Designing a minibinder against NusB

The target is the transcription antitermination protein NusB from Pseudomonadota.

Target sequence: MDSNHTGAKSPAKKRGGRSARRRSREFALQGVYQWLMSHTDPEAIDAAALEAEDFDKADQAFYRELLHGVTEEFPSLEASYAPHIDREVTSLSPIERAILLIGTYELKNTTTPYRVVINEAVELAKSFGGSDGFKYVNGVLDKMVPELRPYEVVKGKNA

Starting binder sequence: MTDEEVEEAFERMLRKEAKTPEERMRYLFKFLSLLAKHKKEISPEFNDEMLRRLDEAIREVERR

A model of the two together, with the target as the first chain:
Amino acid sequence: MDSNHTGAKSPAKKRGGRSARRRSREFALQGVYQWLMSHTDPEAIDAAALEAEDFDKADQAFYRELLHGVTEEFPSLEASYAPHIDREVTSLSPIERAILLIGTYELKNTTTPYRVVINEAVELAKSFGGSDGFKYVNGVLDKMVPELRPYEVVKGKNA
Amino acid sequence: MTDEEVEEAFERMLRKEAKTPEERMRYLFKFLSLLAKHKKEISPEFNDEMLRRLDEAIREVERR
């Protein structure tokens, strides 16, 4: 079945590009939020995401990596960011908590440059959060970078 | 959508019967998606207020 002519439009737009990965983070945010609050099995969350109208525009493998990685590594991810917040983890808004989990997962486990990870977390907070949540998210993730990405931080001033 | 239309949608969602906590959570997350989709159409202050109400509704399900 290699004669899929309807796929000719798909090659013009890469599904793994920045736009597709941004969509993946948006779906992963909603999924992590659901998981935090309801304990819904991640595979059931995936089934609901497949029904969403724009899910086919996301990088689906990246979405699954984020959702399942966060839920599988949850205690370690919260332990990583908890020292950098000024309150109890349970006092964070659920949106802020979900964004921090995804951002921490990306810093720990992916090759995405840390500036991109932080920028995308800030954009999620601007889209889904309240008026000032993005500043808080930026500050927490920025403090984690030397610990989680030491080689990216030391590229510079050793001339 | 307007602030009033979004508020009406939230109130309708809260009044829908849910047979399980999981069903209630699905309604609340559908509303989160609606709010994000229409964020540019509503006032920032109203968006902040709806997020506060949504968060409290989710936490109430969690307490159960």

All structures and outcomes here are computed predictions, and none comes from a binding experiment.

Trial 1. With the starting design as the reference, what does glutamine in place of Leu51 do in the binder's third helix?

Result: The design ranks about the same, and the reference stays. Leucine rests against target Gly129, whereas glutamine hydrogen-bonds to the backbone of target Phe128, and binder Leu32 loses contact with target Ile95. The new bond may merely offset the lost packing.

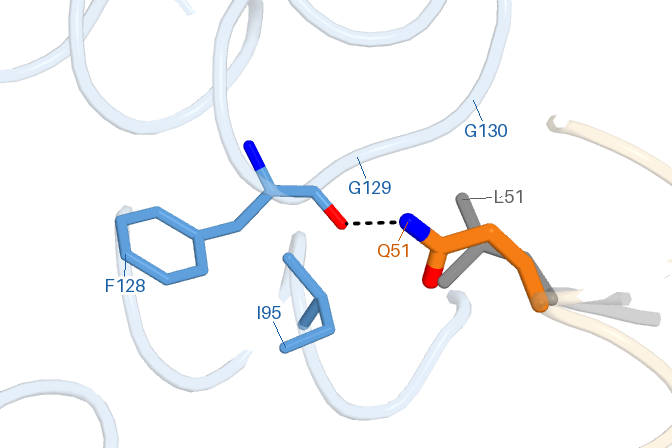
Glutamine (orange) in place of binder Leu51 (gray), with target Ile95, Phe128, Gly129 and Gly130 in blue. Here and below, any dashes link polar atoms that lie close in one sampled model; the text follows the consensus of the predictions, so the two can differ.

Trial 2. What happens with phenylalanine in place of Lys39, in the binder's second helix?

Result: This substitution is predicted to diminish binding. Lysine hydrogen-bonds to the backbone of target Lys126 and Gly129, which a phenyl ring cannot do. That may explain the drop, though the variant cannot be placed reliably on the target.

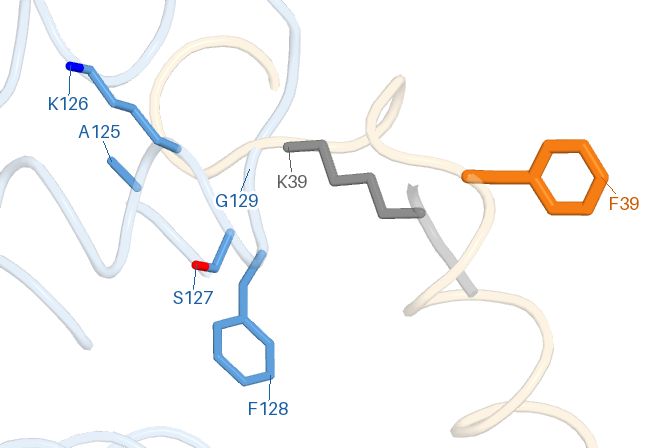
Phenylalanine in place of binder Lys39, overlaid on the earlier pose beside target Ala125 through Gly129.

Trial 3. How does the binder fare with valine in place of Ile58, in its third helix?

Result: It scores far above the reference and replaces it. Valine, one carbon smaller, lies against target Tyr33 and Met37 just as isoleucine does, while binder Leu32 loses contact with target Ile95. These contacts do not explain so large a gain.

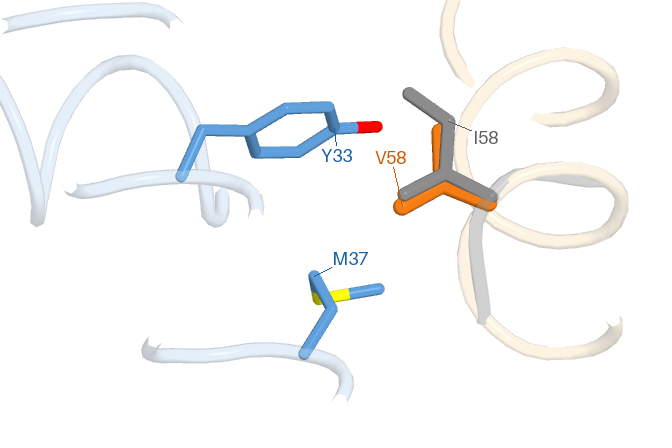
Valine in place of binder Ile58 beside target Tyr33 and Met37, with the old binder overlaid on the new pose.

Trial 4. What about glycine in place of Glu62, near the end of the same binder helix?

Result: The modelled interface improves, and Gly62 is carried forward. Glutamate has no consistent contact with the target, and glycine only grazes target Ser38, so the contacts offer no clear reason.

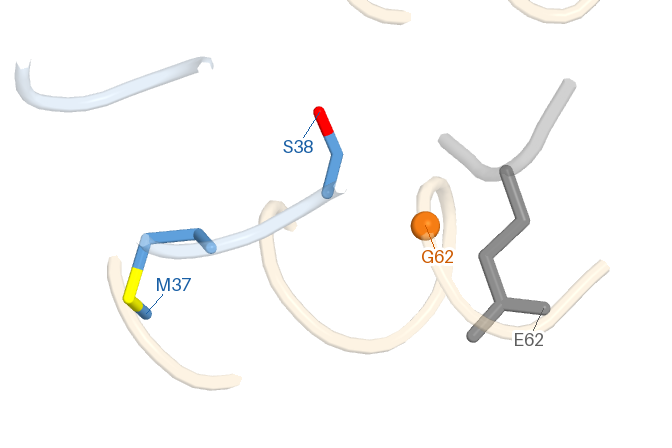
Glycine in place of binder Glu62, with target Met37 and Ser38.

Trial 5. Does threonine in place of Asn47, in the binder's third helix, change anything?

Result: The ranking hardly moves, so Asn47 stays. Asparagine hydrogen-bonds to the backbone of target Gly129, while threonine only brushes that residue. This particular bond appears dispensable.

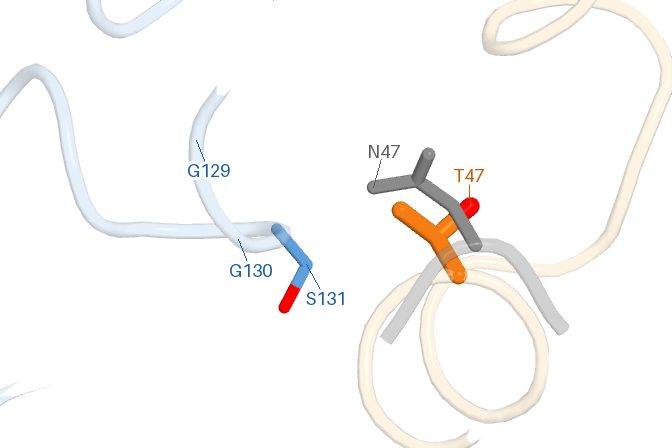
Threonine in place of binder Asn47, with target Gly129, Gly130 and Ser131.

Trial 6. What follows from glycine in place of Leu32, in the binder's second helix?

Result: The modelled interaction gets far weaker. Leucine sits against target Phe128, and the glycine variant has no dependable pose. Removing the side chain probably costs hydrophobic contact, and glycine's flexibility may also loosen the helix.

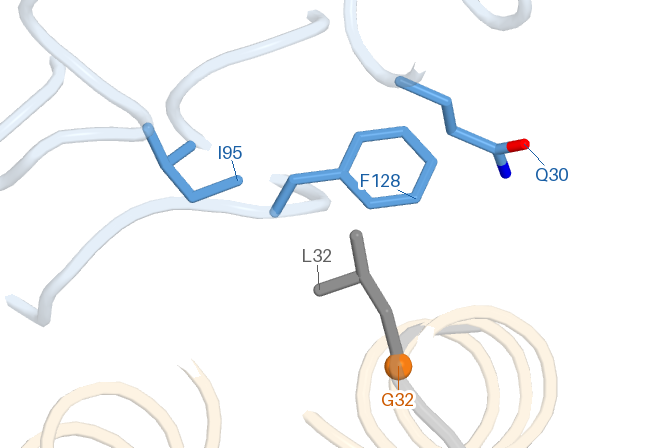
Glycine in place of binder Leu32, overlaid on the earlier pose with target Gln30, Ile95 and Phe128.

Trial 7. How do methionine in place of Phe29 and proline in place of Ser33 act together in the binder's second helix?

Result: The pair is predicted to boost binding, and both join the reference. Methionine keeps phenylalanine's contacts with target Gln30, Tyr33 and Gln34, while proline settles against Gln30, which serine scarcely reaches. Binder Leu32 also gains contact with target Gln30 and Tyr33. A flexible methionine and a proline, which can bend a helix, may seat this stretch more closely, but neither can be credited alone.

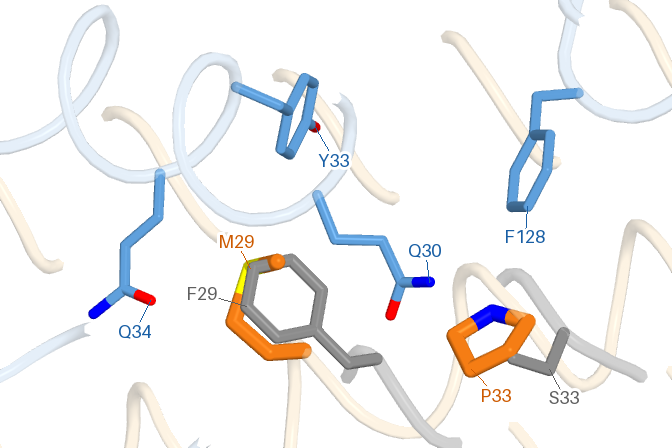
Methionine and proline in place of binder Phe29 and Ser33, with target Gln30, Tyr33, Gln34 and Phe128.

Trial 8. What if the binder now has threonine in place of Met29?

Result: It ranks worse, and methionine stays. Methionine spans target Gln30, Tyr33 and Gln34, but threonine reaches only Gln30, which suggests it is too short. Although binder Met25 gains contact with target Ser38, binder Leu32 and Lys39 lose their packing against target Gln30 and Lys126, respectively.

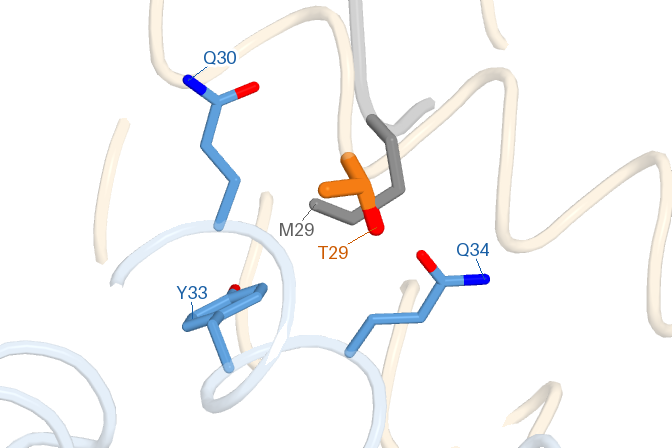
Threonine in place of binder Met29, with target Gln30, Tyr33 and Gln34.

Trial 9. What comes of serine in place of Met25 with isoleucine in place of Ala36, both in the binder's second helix?

Result: The modelled interface deteriorates sharply. Serine trades methionine's packing against target Gln34 for hydrogen bonds to target Gln34 and Ser38, and isoleucine meets target Phe128 as alanine does. Binder Leu32 and Pro33 lose their packing against target Gln30, as does binder Lys39 against target Lys126. The bulkier isoleucine may prop the helix away, though either substitution could be responsible.

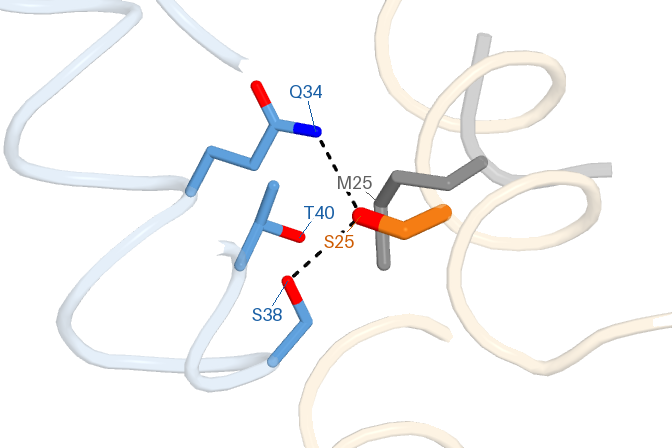
Serine in place of binder Met25, with target Gln34, Ser38 and Thr40.

Trial 10. What is the effect of tyrosine in place of both Pro33 and Pro44, in the binder's second and third helices?

Result: The variant scores far below the reference. Binder Tyr33 only skims target Gln30, Asp54 and Phe128, where proline fits against Gln30, and binder Leu32 also loses that glutamine. Binder Tyr44 meets target Ser131 more fully than proline does. A large ring may fit poorly at binder position 33, but the two effects cannot be separated.

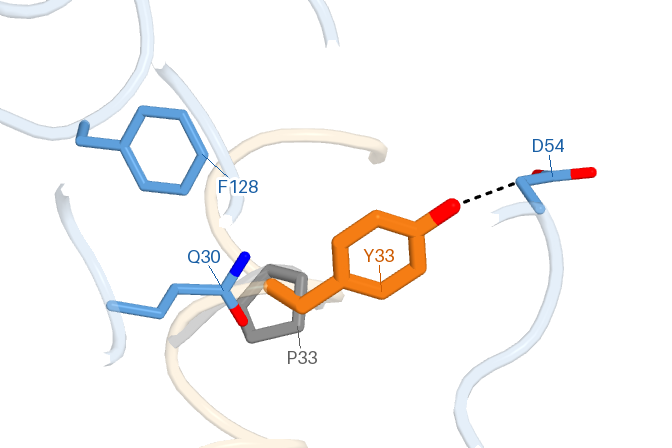
Tyrosine in place of binder Pro33, with target Gln30, Asp54 and Phe128.

Trial 11. And arginine in place of Glu8, in the binder's first helix, together with threonine in place of Pro33?

Result: Predicted binding is essentially unchanged, and neither is kept. Binder position 8 has no lasting target contact before or after. Threonine touches target Gln30 more lightly than proline, and binder Leu32 loses its contact there. Proline therefore seems replaceable by another compact residue.

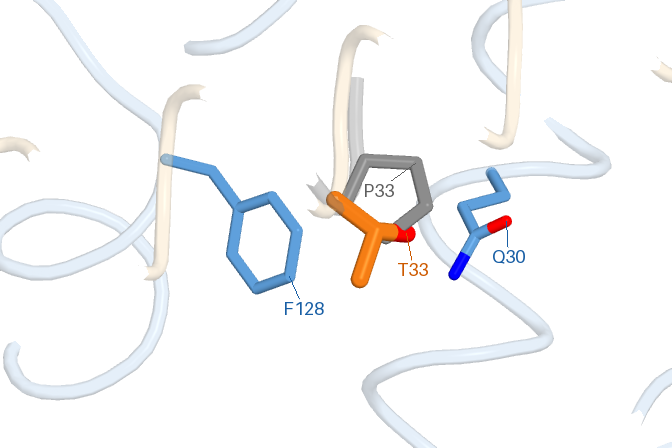
Threonine in place of binder Pro33, with target Gln30 and Phe128.

Trial 12. What do isoleucine in place of Leu54 and glutamine in place of Gly62 do in the binder's third helix?

Result: The design scores about level with the reference, which stands. Isoleucine, like leucine, just grazes target Tyr33. Glutamine rests on target Ser38, where glycine makes only faint contact, but binder Leu32 loses its packing against target Gln30 and Phe128. The gain and losses may cancel.

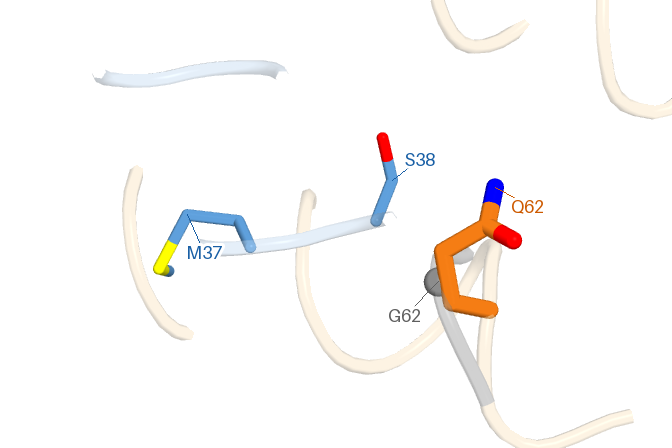
Glutamine in place of binder Gly62, with target Met37 and Ser38.

Trial 13. How does the binder respond to glutamate in place of Leu32 and valine in place of Leu54?

Result: It ranks far worse, and its pose changes. In the reference, Leu32 lies among target Gln30, Tyr33, Ile95 and Phe128. Glutamate keeps contact with Tyr33 and Ile95 and hydrogen-bonds to the tyrosine, while binder position 54 still only brushes that ring. Placing a charge in a largely hydrophobic patch is a likely cost, though valine may contribute.

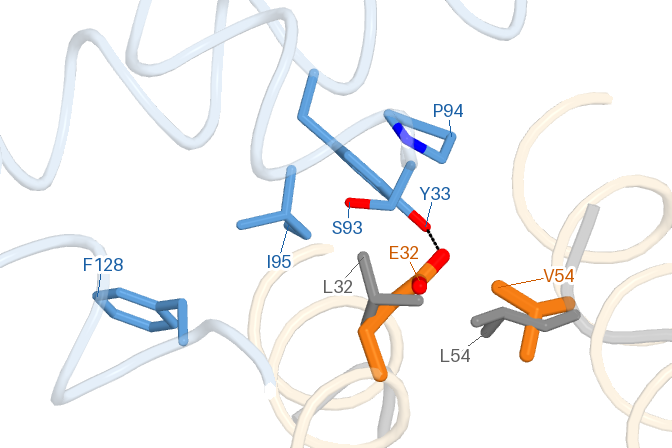
Glutamate and valine in place of binder Leu32 and Leu54, with the old binder overlaid on the new pose near target Tyr33, Ser93, Pro94, Ile95 and Phe128.

Trial 14. What about proline in place of Asp48 and methionine in place of Leu51, in the binder's third helix?

Result: Together they are predicted to diminish binding greatly. Aspartate hydrogen-bonds to the backbone and side chain of target Ser131, and leucine covers target Gly129. The variant's placement is too uncertain to assign contacts. Proline cannot supply those bonds and may distort the helix, making it the likelier cause, though it is not tested alone.

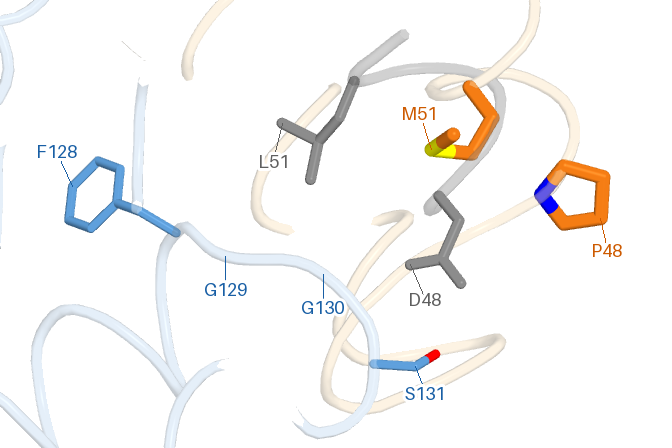
Proline and methionine in place of binder Asp48 and Leu51, overlaid on the earlier pose beside target Phe128 through Ser131.

Trial 15. What happens with phenylalanine in place of Ala36, in the binder's second helix?

Result: The modelled interaction becomes much weaker. Alanine sits against target Phe128, and the new ring touches target Ser127 as well. However, binder Pro33 and Lys39 lose their packing against target Gln30 and Lys126, respectively. The same losses accompany isoleucine in trial 9, suggesting that there is room here only for a small side chain.

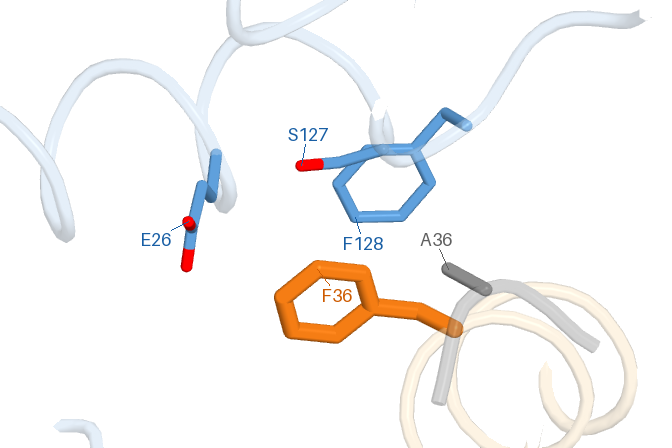
Phenylalanine in place of binder Ala36, with target Glu26, Ser127 and Phe128.

Trial 16. How does the binder fare with phenylalanine in place of Met29 and histidine in place of Asn47?

Result: It scores below the reference. Phenylalanine keeps target Tyr33 and Gln34 but not Gln30, and histidine exchanges the backbone bond to target Gly129 for light contact with Phe128 and Gly129. Binder Met25 shifts from target Gln34 to Ser38, and binder Val58 loses target Tyr33. Since losing the Gly129 bond matters little in trial 5, phenylalanine is the likelier cause, although histidine may carry its own cost.

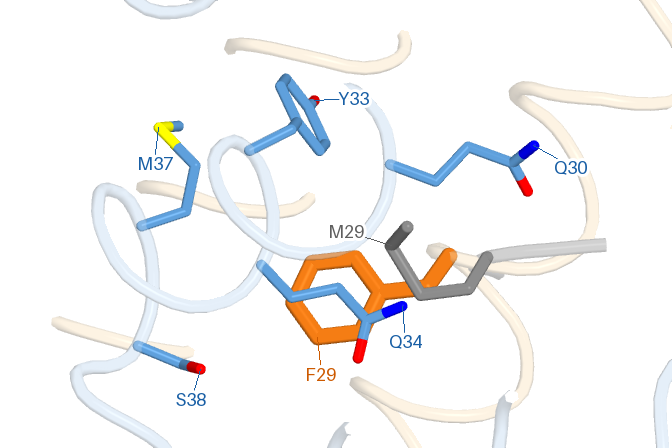
Phenylalanine in place of binder Met29, with target Gln30, Tyr33, Gln34, Met37 and Ser38.

Trial 17. What does glutamate in place of Asp48 do in the binder's third helix?

Result: The modelled interface holds about steady, and aspartate stays. The longer acid preserves the hydrogen bonds to target Ser131 and adds contact with target Gly130. Binder Lys39 gains a bond to that glycine's backbone, while binder Asp55 bonds through its own backbone to target Tyr33 and touches target Met37. Either acid seems to serve, and the extra contacts bring no evident benefit.

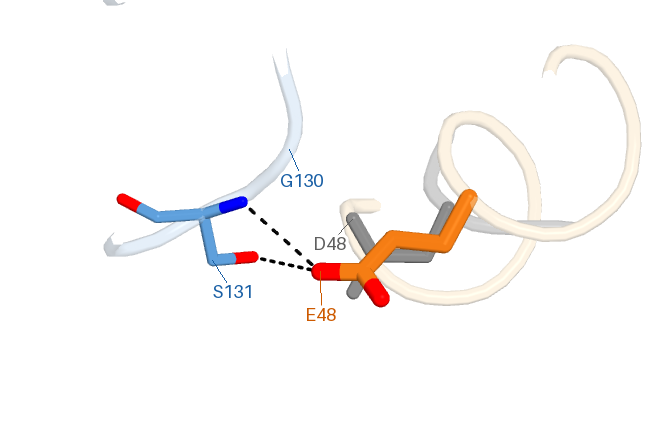
Glutamate in place of binder Asp48, with target Gly130 and Ser131.

Trial 18. What if the binder has serine in place of Leu32 and methionine in place of Leu54?

Result: The design ranks far worse. Where Leu32 engages target Gln30, Tyr33, Ile95 and Phe128, serine only grazes Phe128. Methionine makes fuller contact with target Tyr33 than Leu54 does. Alongside trials 6 and 13, this points to the loss of Leu32 as the probable cause.

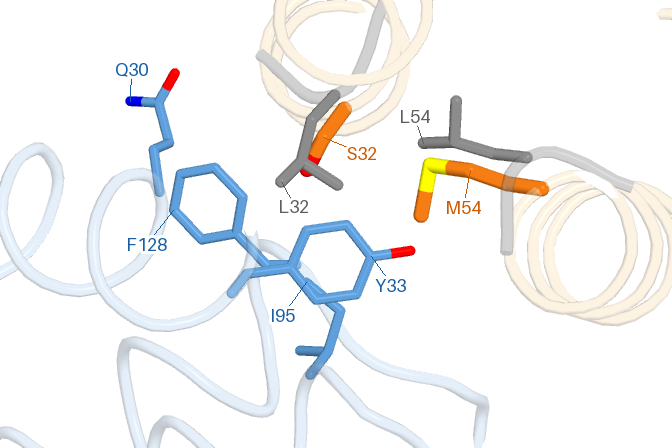
Serine and methionine in place of binder Leu32 and Leu54, with target Gln30, Tyr33, Ile95 and Phe128.

The best design overall comes from trial 7 and differs from the start at Met29, Pro33, Val58 and Gly62. It ranks far better than the starting binder, and its interface is predicted with confidence.

Final binder sequence: MTDEEVEEAFERMLRKEAKTPEERMRYLMKFLPLLAKHKKEISPEFNDEMLRRLDEAVREVGRR

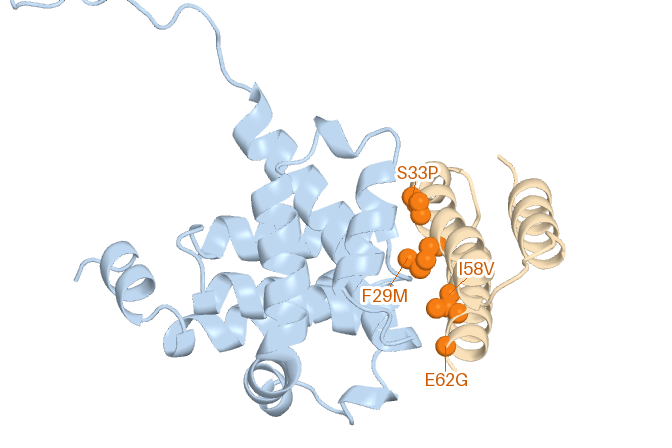
The final complex, with the target pale blue, the binder pale orange and the side chains that differ from the start as orange spheres.

The predictions favor a binder that covers target Tyr33, Met37, Ile95 and Phe128 with nonpolar side chains of suitable size. Binder Leu32 appears central, since every variant lacking it ranks far worse. Around it, the favored binder has a long, flexible methionine at 29 reaching target Gln30, Tyr33 and Gln34, a compact residue such as proline at 33, and a small alanine at 36. In its third helix, valine is preferred to isoleucine at 58, and glycine to glutamate at 62.

Along target Lys126 through Ser131, the predictions favor hydrogen-bonding partners: lysine at binder position 39 for the target backbone, and aspartate or glutamate at binder position 48 for Ser131. Binder positions 47 and 51 tolerate threonine and glutamine, respectively. Binder Met25, Asp55 and Arg59 also contact the target, but their individual contributions are untested.

The models suggest avoiding a tiny or charged residue at binder position 32, a short one at 29, bulky ones at 33 and 36, and residues unable to hydrogen-bond at 39 and 48, although some of this rests on paired substitutions. They also give little reason to pursue a new contact at the expense of the packing around it.